Target, the AlpA family phage regulatory protein from Acetobacter: MSKADGQTGKQRPTMPDWPRIMRREKAAQYLDISPSLLDREVASGRLPKPVQLTPTVRGWVRDDLDAMIDDLKNPMDPASDWI
Starting binder, a minibinder: SSEEEREEARESEELAREYERKADELLREVREVGRRVRDPEIREKLLRVYEKNRELFEEKVERFREPRFVRRKALLLEEFERAVRRGIERVRRQ

Structure prediction before any mutation:
């Protein structure tokens, strides 16, 4: 399986980094979730809304997505440090 | 759009007012429950739960202060209240 870990898309080093702004499918790939789950999490407020780049183009700012990941590491928890 | 941004800014201001009311309400309840507890260590722990979660809420809201994050901030406020109320409930059961 390790040889197959480099499946099709990941074995092409033509993109050194993830884009600073990602459309729906790429944003979902960046988070390793389905586009449908991305939509639901945006609607709930757990993930940020995309920004309007032009009248017809929307995309997710990578830094906004990264902030969500950082926030997951530090949840509000009533049980930490007590009783 | 600028109209959407203005509405989100207004909602964010309303949310800030709701936070102030909720934080005051929760602190009053923390103090009321604390008055009925004989053990000062348990009372101090409950106050620390309130303070820790308030500070964390404010830190997170600052990170998401732009109007487009108003739904995120609303969710954070719900999490803040839930965290403090679970602490209150735990002390009441003792």
């Amino acid at each position: 399986m390790s040889k197959a870990d480099g499946q099709t898309g990941k074995q092409r080093p033509t993109m050194p980094d993830w884009p600073r702004i990602m459309r729906r499918e790429k944003a979902a790939q960046y988070l390793d979730i389905s586009p449908s789950l991305l939509d639901r999490e945006v609607a709930s407020g757990r993930l940020p809304k995309p920004v309007q780049l032009t009248p017809t183009v929307r995309g997710w700012v990578r830094d906004d997505l990264d902030a969500m990941i950082d926030d997951l590491k530090n949840p509000m928890d009533p049980a930490s440090d007590w009783i | 759009s600028s109209e959407e941004e203005r509405e989100e800014a207004r909602e964010s201001e309303e949310l800030a007012r709701e936070y102030e009311r909720k934080a005051d309400e929760l602190l009053r309840e923390v103090r009321e429950v604390g008055r009925r507890v004989r053990d000062p260590e348990i009372r101090e722990k409950l106050l620390r739960v309130y303070e820790k979660n308030r500070e964390l809420f404010e830190e997170k809201v600052e990170r998401f202060r732009e109007p487009r994050f108003v739904r995120r901030k609303a969710l954070l406020l719900e999490e803040f209240e839930r965290a403090v109320r679970r602490g209150i409930e735990r002390v009441r059961r003792q």

Structure prediction, not experiment, supplies every structure and every verdict on binding given here.

## Mutant 1: R68K, R72T, L76A

With R68K, R72T and L76A, the overall complex is predicted to be more loosely bound than the baseline, which at this point is the starting binder. Arg68 lies in the loop before the binder's third helix and forms a salt bridge with the target's Asp64. Arg72, on that helix, does more: it hydrogen-bonds to the backbone of the target's Arg46, packs against Met68 and pairs its charge with Asp71. Leu76, one turn further on, only grazes Asp71 and Met76. The model finds no reliable placement for the mutant, so its new contacts cannot be read. One likely factor is size: threonine and alanine are both much smaller than the residues they replace and offer less surface to the target. The three mutations arrive together, so their shares stay unknown. The baseline is unchanged.

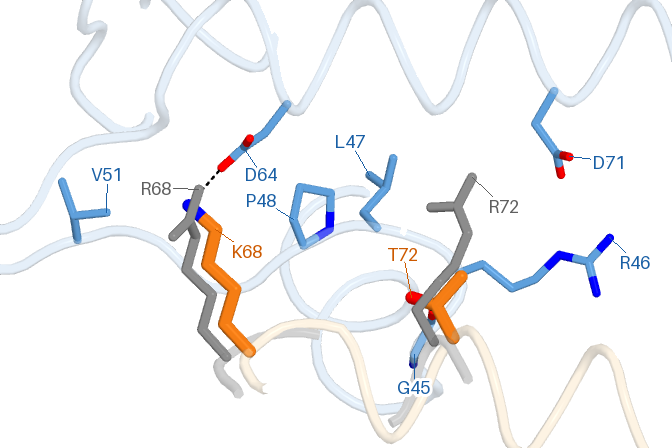
Close-up of R72T and R68K, with the old side chains in gray, the new ones in orange and target residues, including Arg46, Asp64 and Asp71, in blue. Throughout, dashed lines are the polar contacts of just the one model drawn; the discussion ignores those that don't recur across predictions.

## Mutant 2: R72M

Against the target, the R72M variant is predicted to perform on par with the baseline. This mutation visits position 72 alone. Methionine is uncharged, so the salt bridge with the target's Asp71 disappears, and so does the hydrogen bond to the backbone of Arg46. What survives is the packing against the target's Met68. Away from the mutation, the binder's Gln94 loses its contact with Ile83. A plausible reading is that a long, greasy side chain suits Met68 well enough to offset the lost polar contacts. Arginine stays in the baseline.

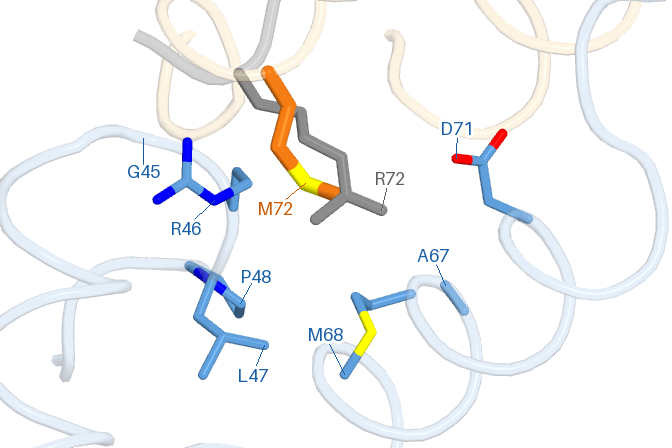
Close-up of R72M beside the target's Arg46, Met68 and Asp71.

## Mutant 3: K45R, F64T, F69L

It seems, from the modelling, that K45R, F64T and F69L, when placed together in the baseline, are strongly unfavorable to binding. Lys45, on the second helix, lies against the target's Trp82. The other two positions are in the loop between helices two and three, where Phe64 covers the target's Ala67 and Phe69 rests on Pro48 and Asp64. No trustworthy pose emerges for the mutant, so the fate of each contact is unknown. F64T is a reasonable suspect, because threonine is small and polar where phenylalanine offers a broad hydrophobic ring, but the data do not separate it from its companions. None of the three is kept.

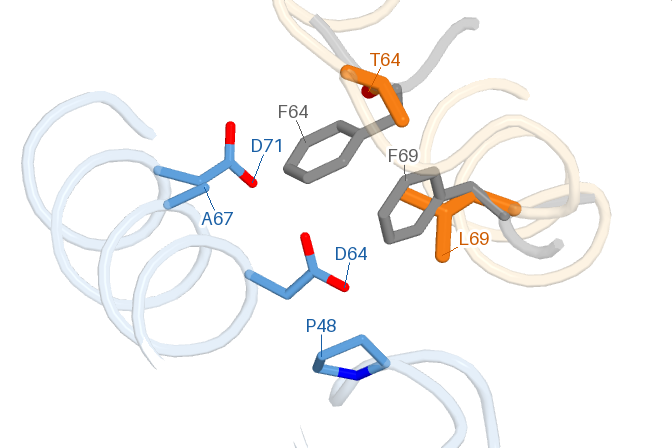
Close-up of F69L and F64T, with the variant laid onto the earlier design's pose, near the target's Pro48, Asp64 and Ala67.

## Mutant 4: E4T, K60R, F69L

If the binder undergoes E4T, K60R and F69L, its complex with the target is predicted to form about as readily as the baseline's. Glu4, on the first helix, starts with a salt bridge to the target's Lys49; threonine has no charge to offer and only brushes that lysine. On the second helix, Lys60 bonds with its side chain to the backbone of Asp71 and Asn74, packs on Asp71 and Met76, and forms a salt bridge with Asp71. Arg60 keeps the salt bridge and the bond to Asn74's backbone but gives up Met76. Leu69 still packs on Pro48, though no longer on Asp64.

Elsewhere, the binder's Arg63 gains packing on Ala67, and Arg68 gains a bond to Lys49's backbone and packing on Val51, while Gln94 loses Ile83. Lysine and arginine share a positive charge, which probably helps position 60 tolerate the swap. F69L also appears in the previous mutant, so leucine there need not be ruinous by itself. The baseline stands.

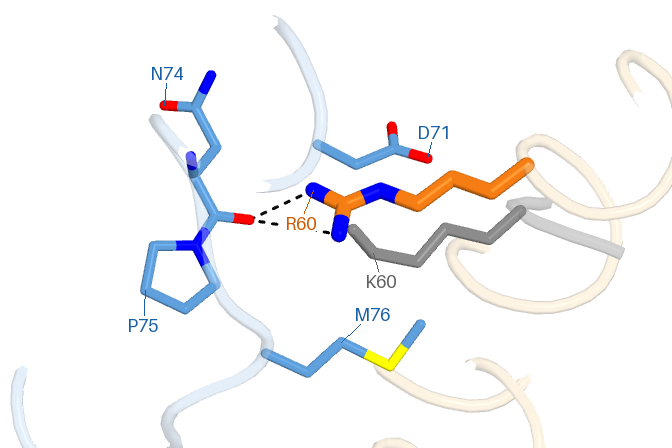
Close-up of K60R facing the target's Asp71, Asn74 and Met76.

## Mutant 5: K60H, A83E, V91M

When introduced into this binder, K60H, A83E and V91M together are predicted to impair binding to the target severely. Lys60 is the helix-two residue that grips the target's Asp71 and the backbone of Asn74. Ala83 and Val91 lie along the third helix, where they make only slight contact with Met76 and Ile83 respectively. The model cannot place this mutant with confidence, so no replacement contacts can be described. Histidine is shorter than lysine and mostly uncharged at neutral pH, which may make it a poorer partner for Asp71. Glutamate at 83 also brings a charge close to the hydrophobic Met76, so blame cannot be assigned to one mutation. All three are dropped.

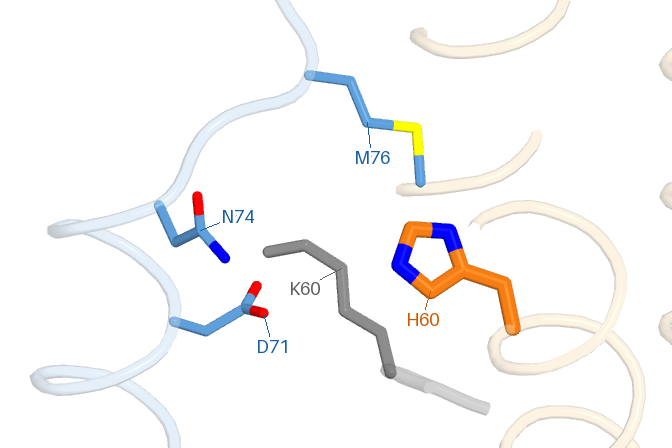
Close-up of K60H, with the variant laid onto the earlier design's pose, near the target's Asp71, Asn74 and Met76.

## Mutant 6: R90K

Consequence of R90K: preserved binding, according to the prediction. Arg90 sits near the end of the third helix and makes only light contact with the target's Trp82 and Ile83. Lysine settles more firmly, bonding to the backbone of Ser80 and packing on Ser80 and Ile83. Meanwhile, the binder's Phe69 loses Pro48 and Gln94 loses Ile83. The local gains and distant losses may roughly cancel. Arginine remains in the baseline.

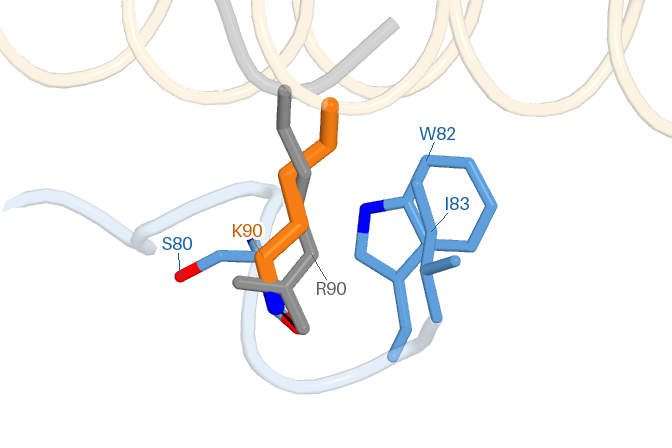
Close-up of R90K near the target's Ser80, Trp82 and Ile83.

## Mutant 7: E51R, F64Y, R71K

With E51R, F64Y and R71K, the overall complex is predicted to be more tightly bound than the baseline. Residue 51, on the second helix, has no lasting contact with the target either before or after. In the loop, Phe64 packs on the target's Ala67, whereas Tyr64 packs on Met68 and Asp71 and also hydrogen-bonds to Asp71. At the start of the third helix, residue 71 keeps its bond to the backbone of Ala43, and lysine adds packing on Gly45.

There are losses too: Val49 leaves Trp82, Lys60 gives up its salt bridge with Asp71, and Gln94 leaves Ile83. Tyrosine keeps an aromatic ring while adding a polar hydroxyl, which offers a likely reason for the gain, but the three mutations are not tested apart. All three are carried forward, and this mutant is the new baseline.

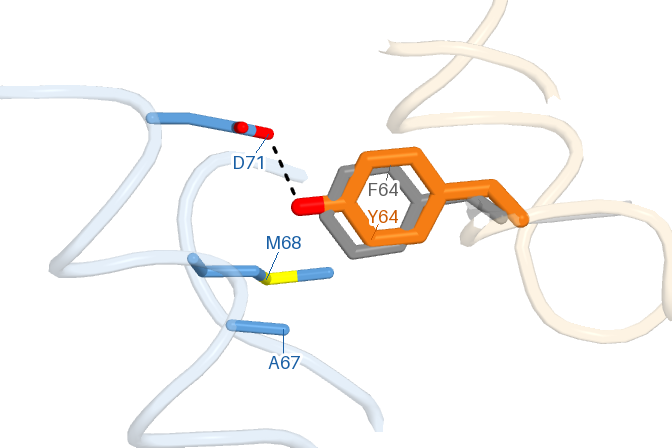
Close-up of F64Y beside the target's Ala67, Met68 and Asp71.

## Mutant 8: L75Y

Against the target, the L75Y variant is predicted to perform on par with the new baseline. Leu75, on the third helix, packs on the target's Gly45 and Arg46. Tyrosine keeps both contacts and adds a hydrogen bond to Arg46. Nearby changes go both ways: the binder's Val49 regains Trp82 and Arg68 reaches Val51, but Arg86 loses Pro78. Since both side chains offer hydrophobic surface, either can probably cover this patch, and the extra bond brings no visible advantage. Leucine stays.

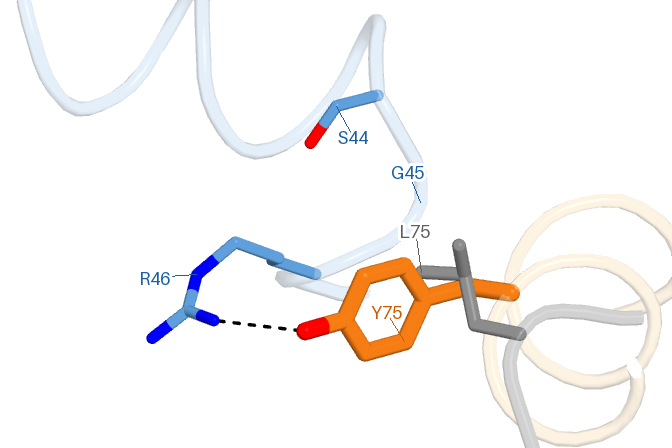
Close-up of L75Y against the target's Ser44, Gly45 and Arg46.

## Mutant 9: R48M, K71Y, Q94V

It seems, from the modelling, that R48M, K71Y and Q94V, when placed together in the baseline, are highly unfavorable to binding. Arg48 on the second helix and Gln94 at the tail have no steady contact with the target beforehand. Lys71 does: it bonds to the backbone of Ala43 and packs on Gly45. The mutant's pose is too uncertain to show what replaces these contacts. Tyrosine lacks the flexible, charged chain that lysine and arginine share at position 71, which may matter here, though the other two mutations cannot be cleared. The baseline keeps its original residues at all three positions.

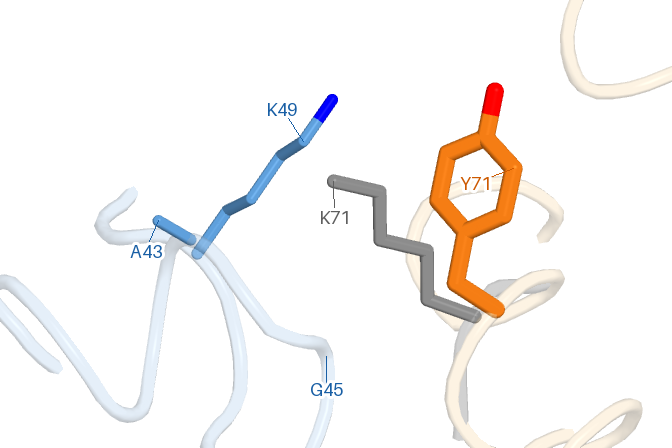
Close-up of K71Y near the target's Ala43, Gly45 and Lys49.

## Mutant 10: K52R, L56V, L75M

If the binder undergoes K52R, L56V and L75M, its complex with the target is predicted to form less readily. On the second helix, Lys52 forms a salt bridge with the target's Asp77; Arg52 packs on Trp82 instead. Val56 still touches Met76, as leucine did, and Met75 still covers Gly45 and Arg46. The binder's Leu76 gains Met76, while Arg86 loses Pro78. The missing charge pairing with Asp77 is the clearest local loss and may contribute, but the three mutations remain entangled. None is adopted.

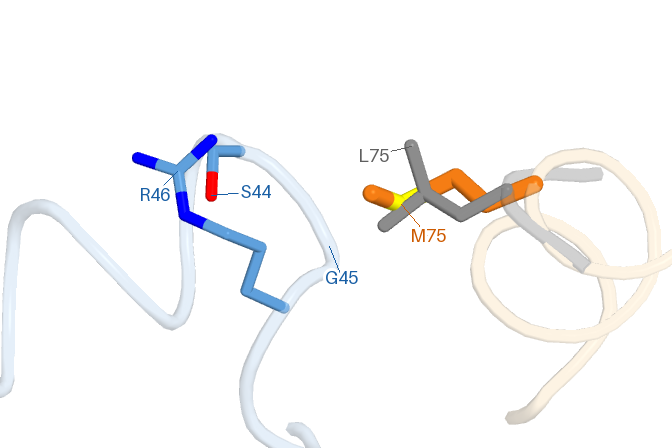
Close-up of L75M with the target's Ser44, Gly45 and Arg46.

## Mutant 11: L75M, L76V, F80I

When introduced into this binder, L75M, L76V and F80I together are predicted to impair binding to the target. All three lie on the third helix. Leu75 covers Gly45 and Arg46, Leu76 brushes Met76, and Phe80 packs on that same methionine. No dependable pose is available for the mutant. All the replacements are hydrophobic, so polarity is not the obvious problem; losing the aromatic ring at 80 may weaken the cover over Met76. That remains a guess, since the mutations come as a set. The baseline is retained.

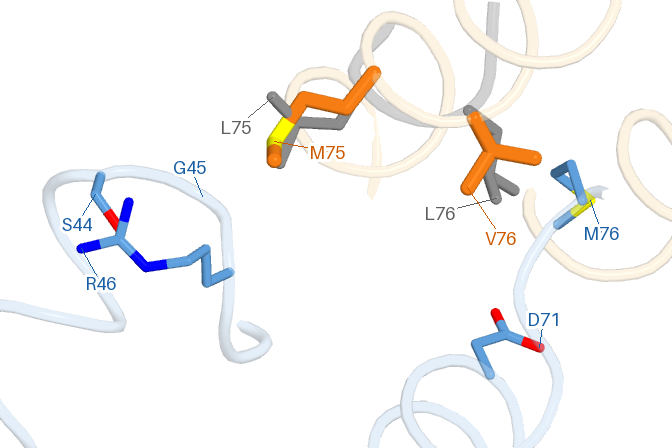
Close-up of L75M and L76V near the target's Gly45, Arg46, Asp71 and Met76.

## Mutant 12: E4D, V49M, E79Q

Consequence of E4D, V49M and E79Q: weakened binding, according to the prediction. Aspartate at 4 keeps the negative charge on a shorter side chain, and the salt bridge with the target's Lys49 is gone. Met49, on the second helix, moves its packing from Ala79 to Trp82. Gln79, on the third helix, scarcely meets Met76, where glutamate packed against it. Leu76 picks up Met76, but Lys60 no longer packs on Asp71.

The contacts do not single out a cause. Losing the Glu4 salt bridge seems an incomplete explanation, because E4T loses it too, in a mutant predicted to hold its own. All three mutations are set aside.

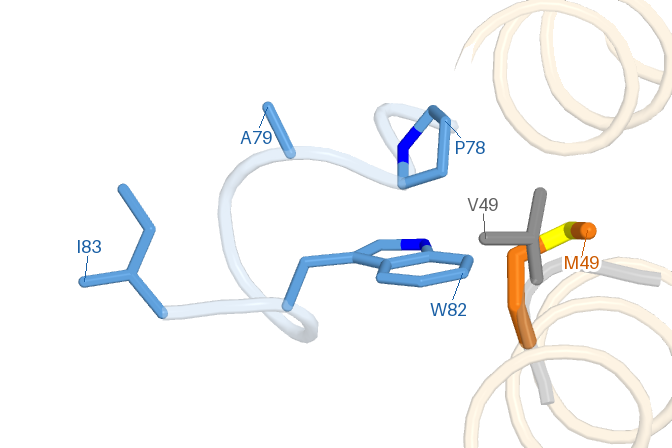
Close-up of V49M near the target's Pro78, Ala79 and Trp82.

## Mutant 13: R63I

With R63I, the overall complex is predicted to be more loosely bound. Arg63, near the end of the second helix, bonds to the backbone of the target's Ala67 and forms a salt bridge with Asp71. Isoleucine, uncharged and unable to hydrogen-bond through its side chain, merely skims Ala67. Two contacts appear elsewhere, as Val49 packs on Trp82 and Lys60 recovers a salt bridge with Asp71, but they do not seem to compensate. The likely reason is the loss of arginine's polar, charged grip. Because this mutation is tested alone, the predicted loss belongs to it. Arginine stays.

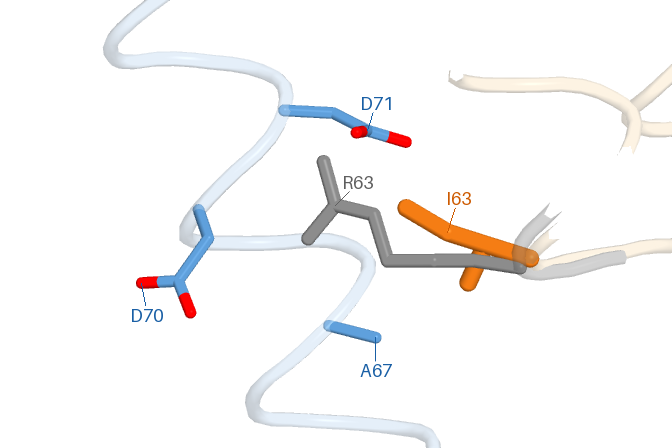
Close-up of R63I beside the target's Ala67, Asp70 and Asp71.

## Mutant 14: R72Y

Against the target, the R72Y variant is predicted to perform far better than the baseline. Arg72 packs on the target's Met68 and forms a salt bridge with Asp71. Tyr72 keeps Met68, adds packing on Gly45, and replaces the salt bridge with a hydrogen bond to Asp71. The surroundings also gain: the binder's Tyr64 bonds to the backbone of Ala67 and Met68, and Leu76 packs on Met76.

Tyrosine probably suits this spot because it pairs an aromatic surface with a polar group, serving Met68 and Asp71 at once. Methionine at 72 supplies only the first of these and comes out level in the earlier baseline. R72Y is carried forward, and this mutant becomes the baseline.

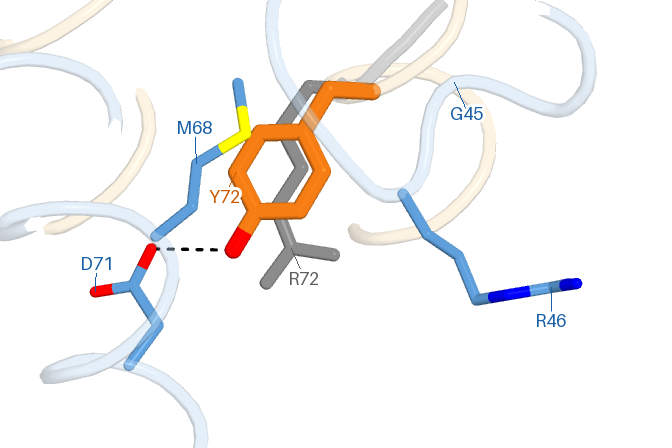
Close-up of R72Y with the target's Gly45, Arg46, Met68 and Asp71.

## Mutant 15: G87A

It seems, from the modelling, that G87A, when placed in the baseline, is inconsequential for binding. Gly87, on the third helix, lightly touches the target's Trp82; Ala87 lightly touches Pro78 instead. The mutation adds a single methyl group, probably too little to matter at such a loose contact. Glycine remains.

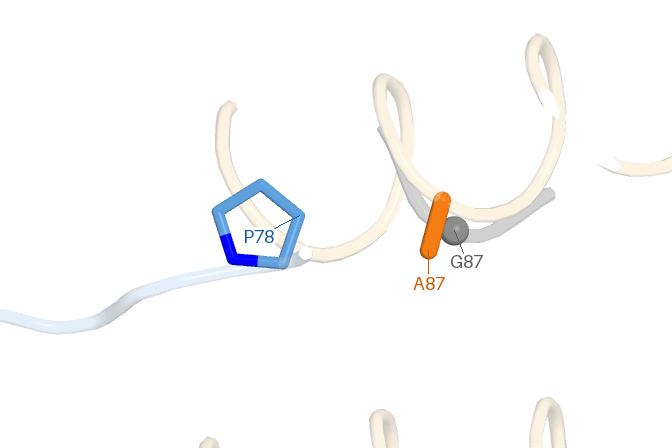
Close-up of G87A near the target's Pro78.

## Mutant 16: V61A

If the binder undergoes V61A, its complex with the target is predicted to form less readily. Residue 61, on the second helix, has no steady contact with the target as valine or as alanine. The differences appear elsewhere: Lys60 loses its bond to the backbone of Asp71, and Arg90 loses its packing on Trp82. The smaller side chain may act indirectly, but the contacts do not show how. Valine stays.

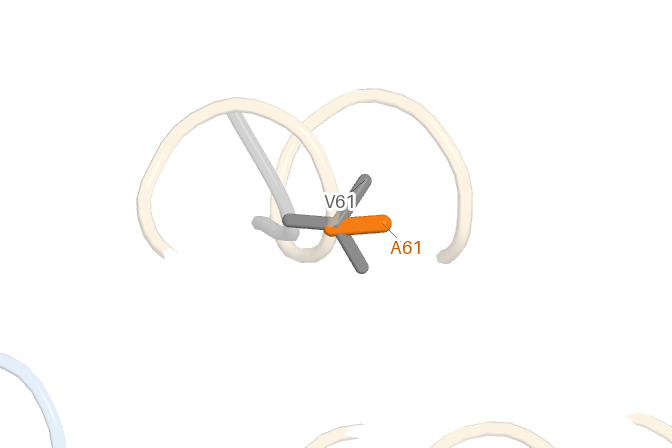
Close-up of V61A, where no target residue is close enough to be drawn.

## What this target wants from a binder

The best design overall is the R72Y mutant, which carries E51R, F64Y, R71K and R72Y. It is predicted to bind far better than the starting binder.

Final binder: SSEEEREEARESEELAREYERKADELLREVREVGRRVRDPEIREKLLRVYRKNRELFEEKVERYREPRFVKYKALLLEEFERAVRRGIERVRRQ

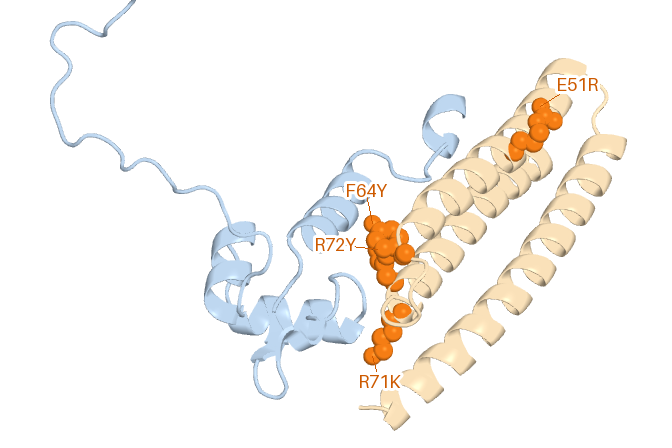
The whole final complex, with the target in pale blue, the binder in pale orange and the side chains that differ from the start as orange spheres.

The predictions favor a binder that treats the target's Met68 and Asp71 as one site, greasy and acidic side by side. Position 72 gives the clearest lesson: tyrosine, tested alone, brings a large predicted gain, while methionine only matches arginine. Tyrosine at 64 works the same area, although its own share of the gain is unproven.

Around that center, positive charge is useful. Arg63 is worth keeping, since isoleucine alone costs predicted binding. Position 60 appears to accept lysine or arginine, and histidine occurs only in a far weaker combination. Position 71 holds Ala43's backbone with either arginine or lysine; tyrosine there is doubtful.

Hydrophobic cover matters along the third helix. Position 75 takes leucine or tyrosine against Gly45 and Arg46, while methionine appears only in weaker sets. Leu76 and Phe80 serve Met76, and the combinations that alter them fare worse. On the second helix, Lys45 lies on Trp82 and Leu56 on Met76; changes there are likewise tested only in weaker sets.

What to avoid, on these predictions, is removing the charge at 63 or trimming Val61, even though Val61 never steadily touches the target. Be cautious, too, about small side chains at 64, 72 and 76, where the evidence comes from combined mutations. Finally, an added contact is no guarantee: R90K and L75Y both gain a hydrogen bond, yet neither is predicted to improve binding.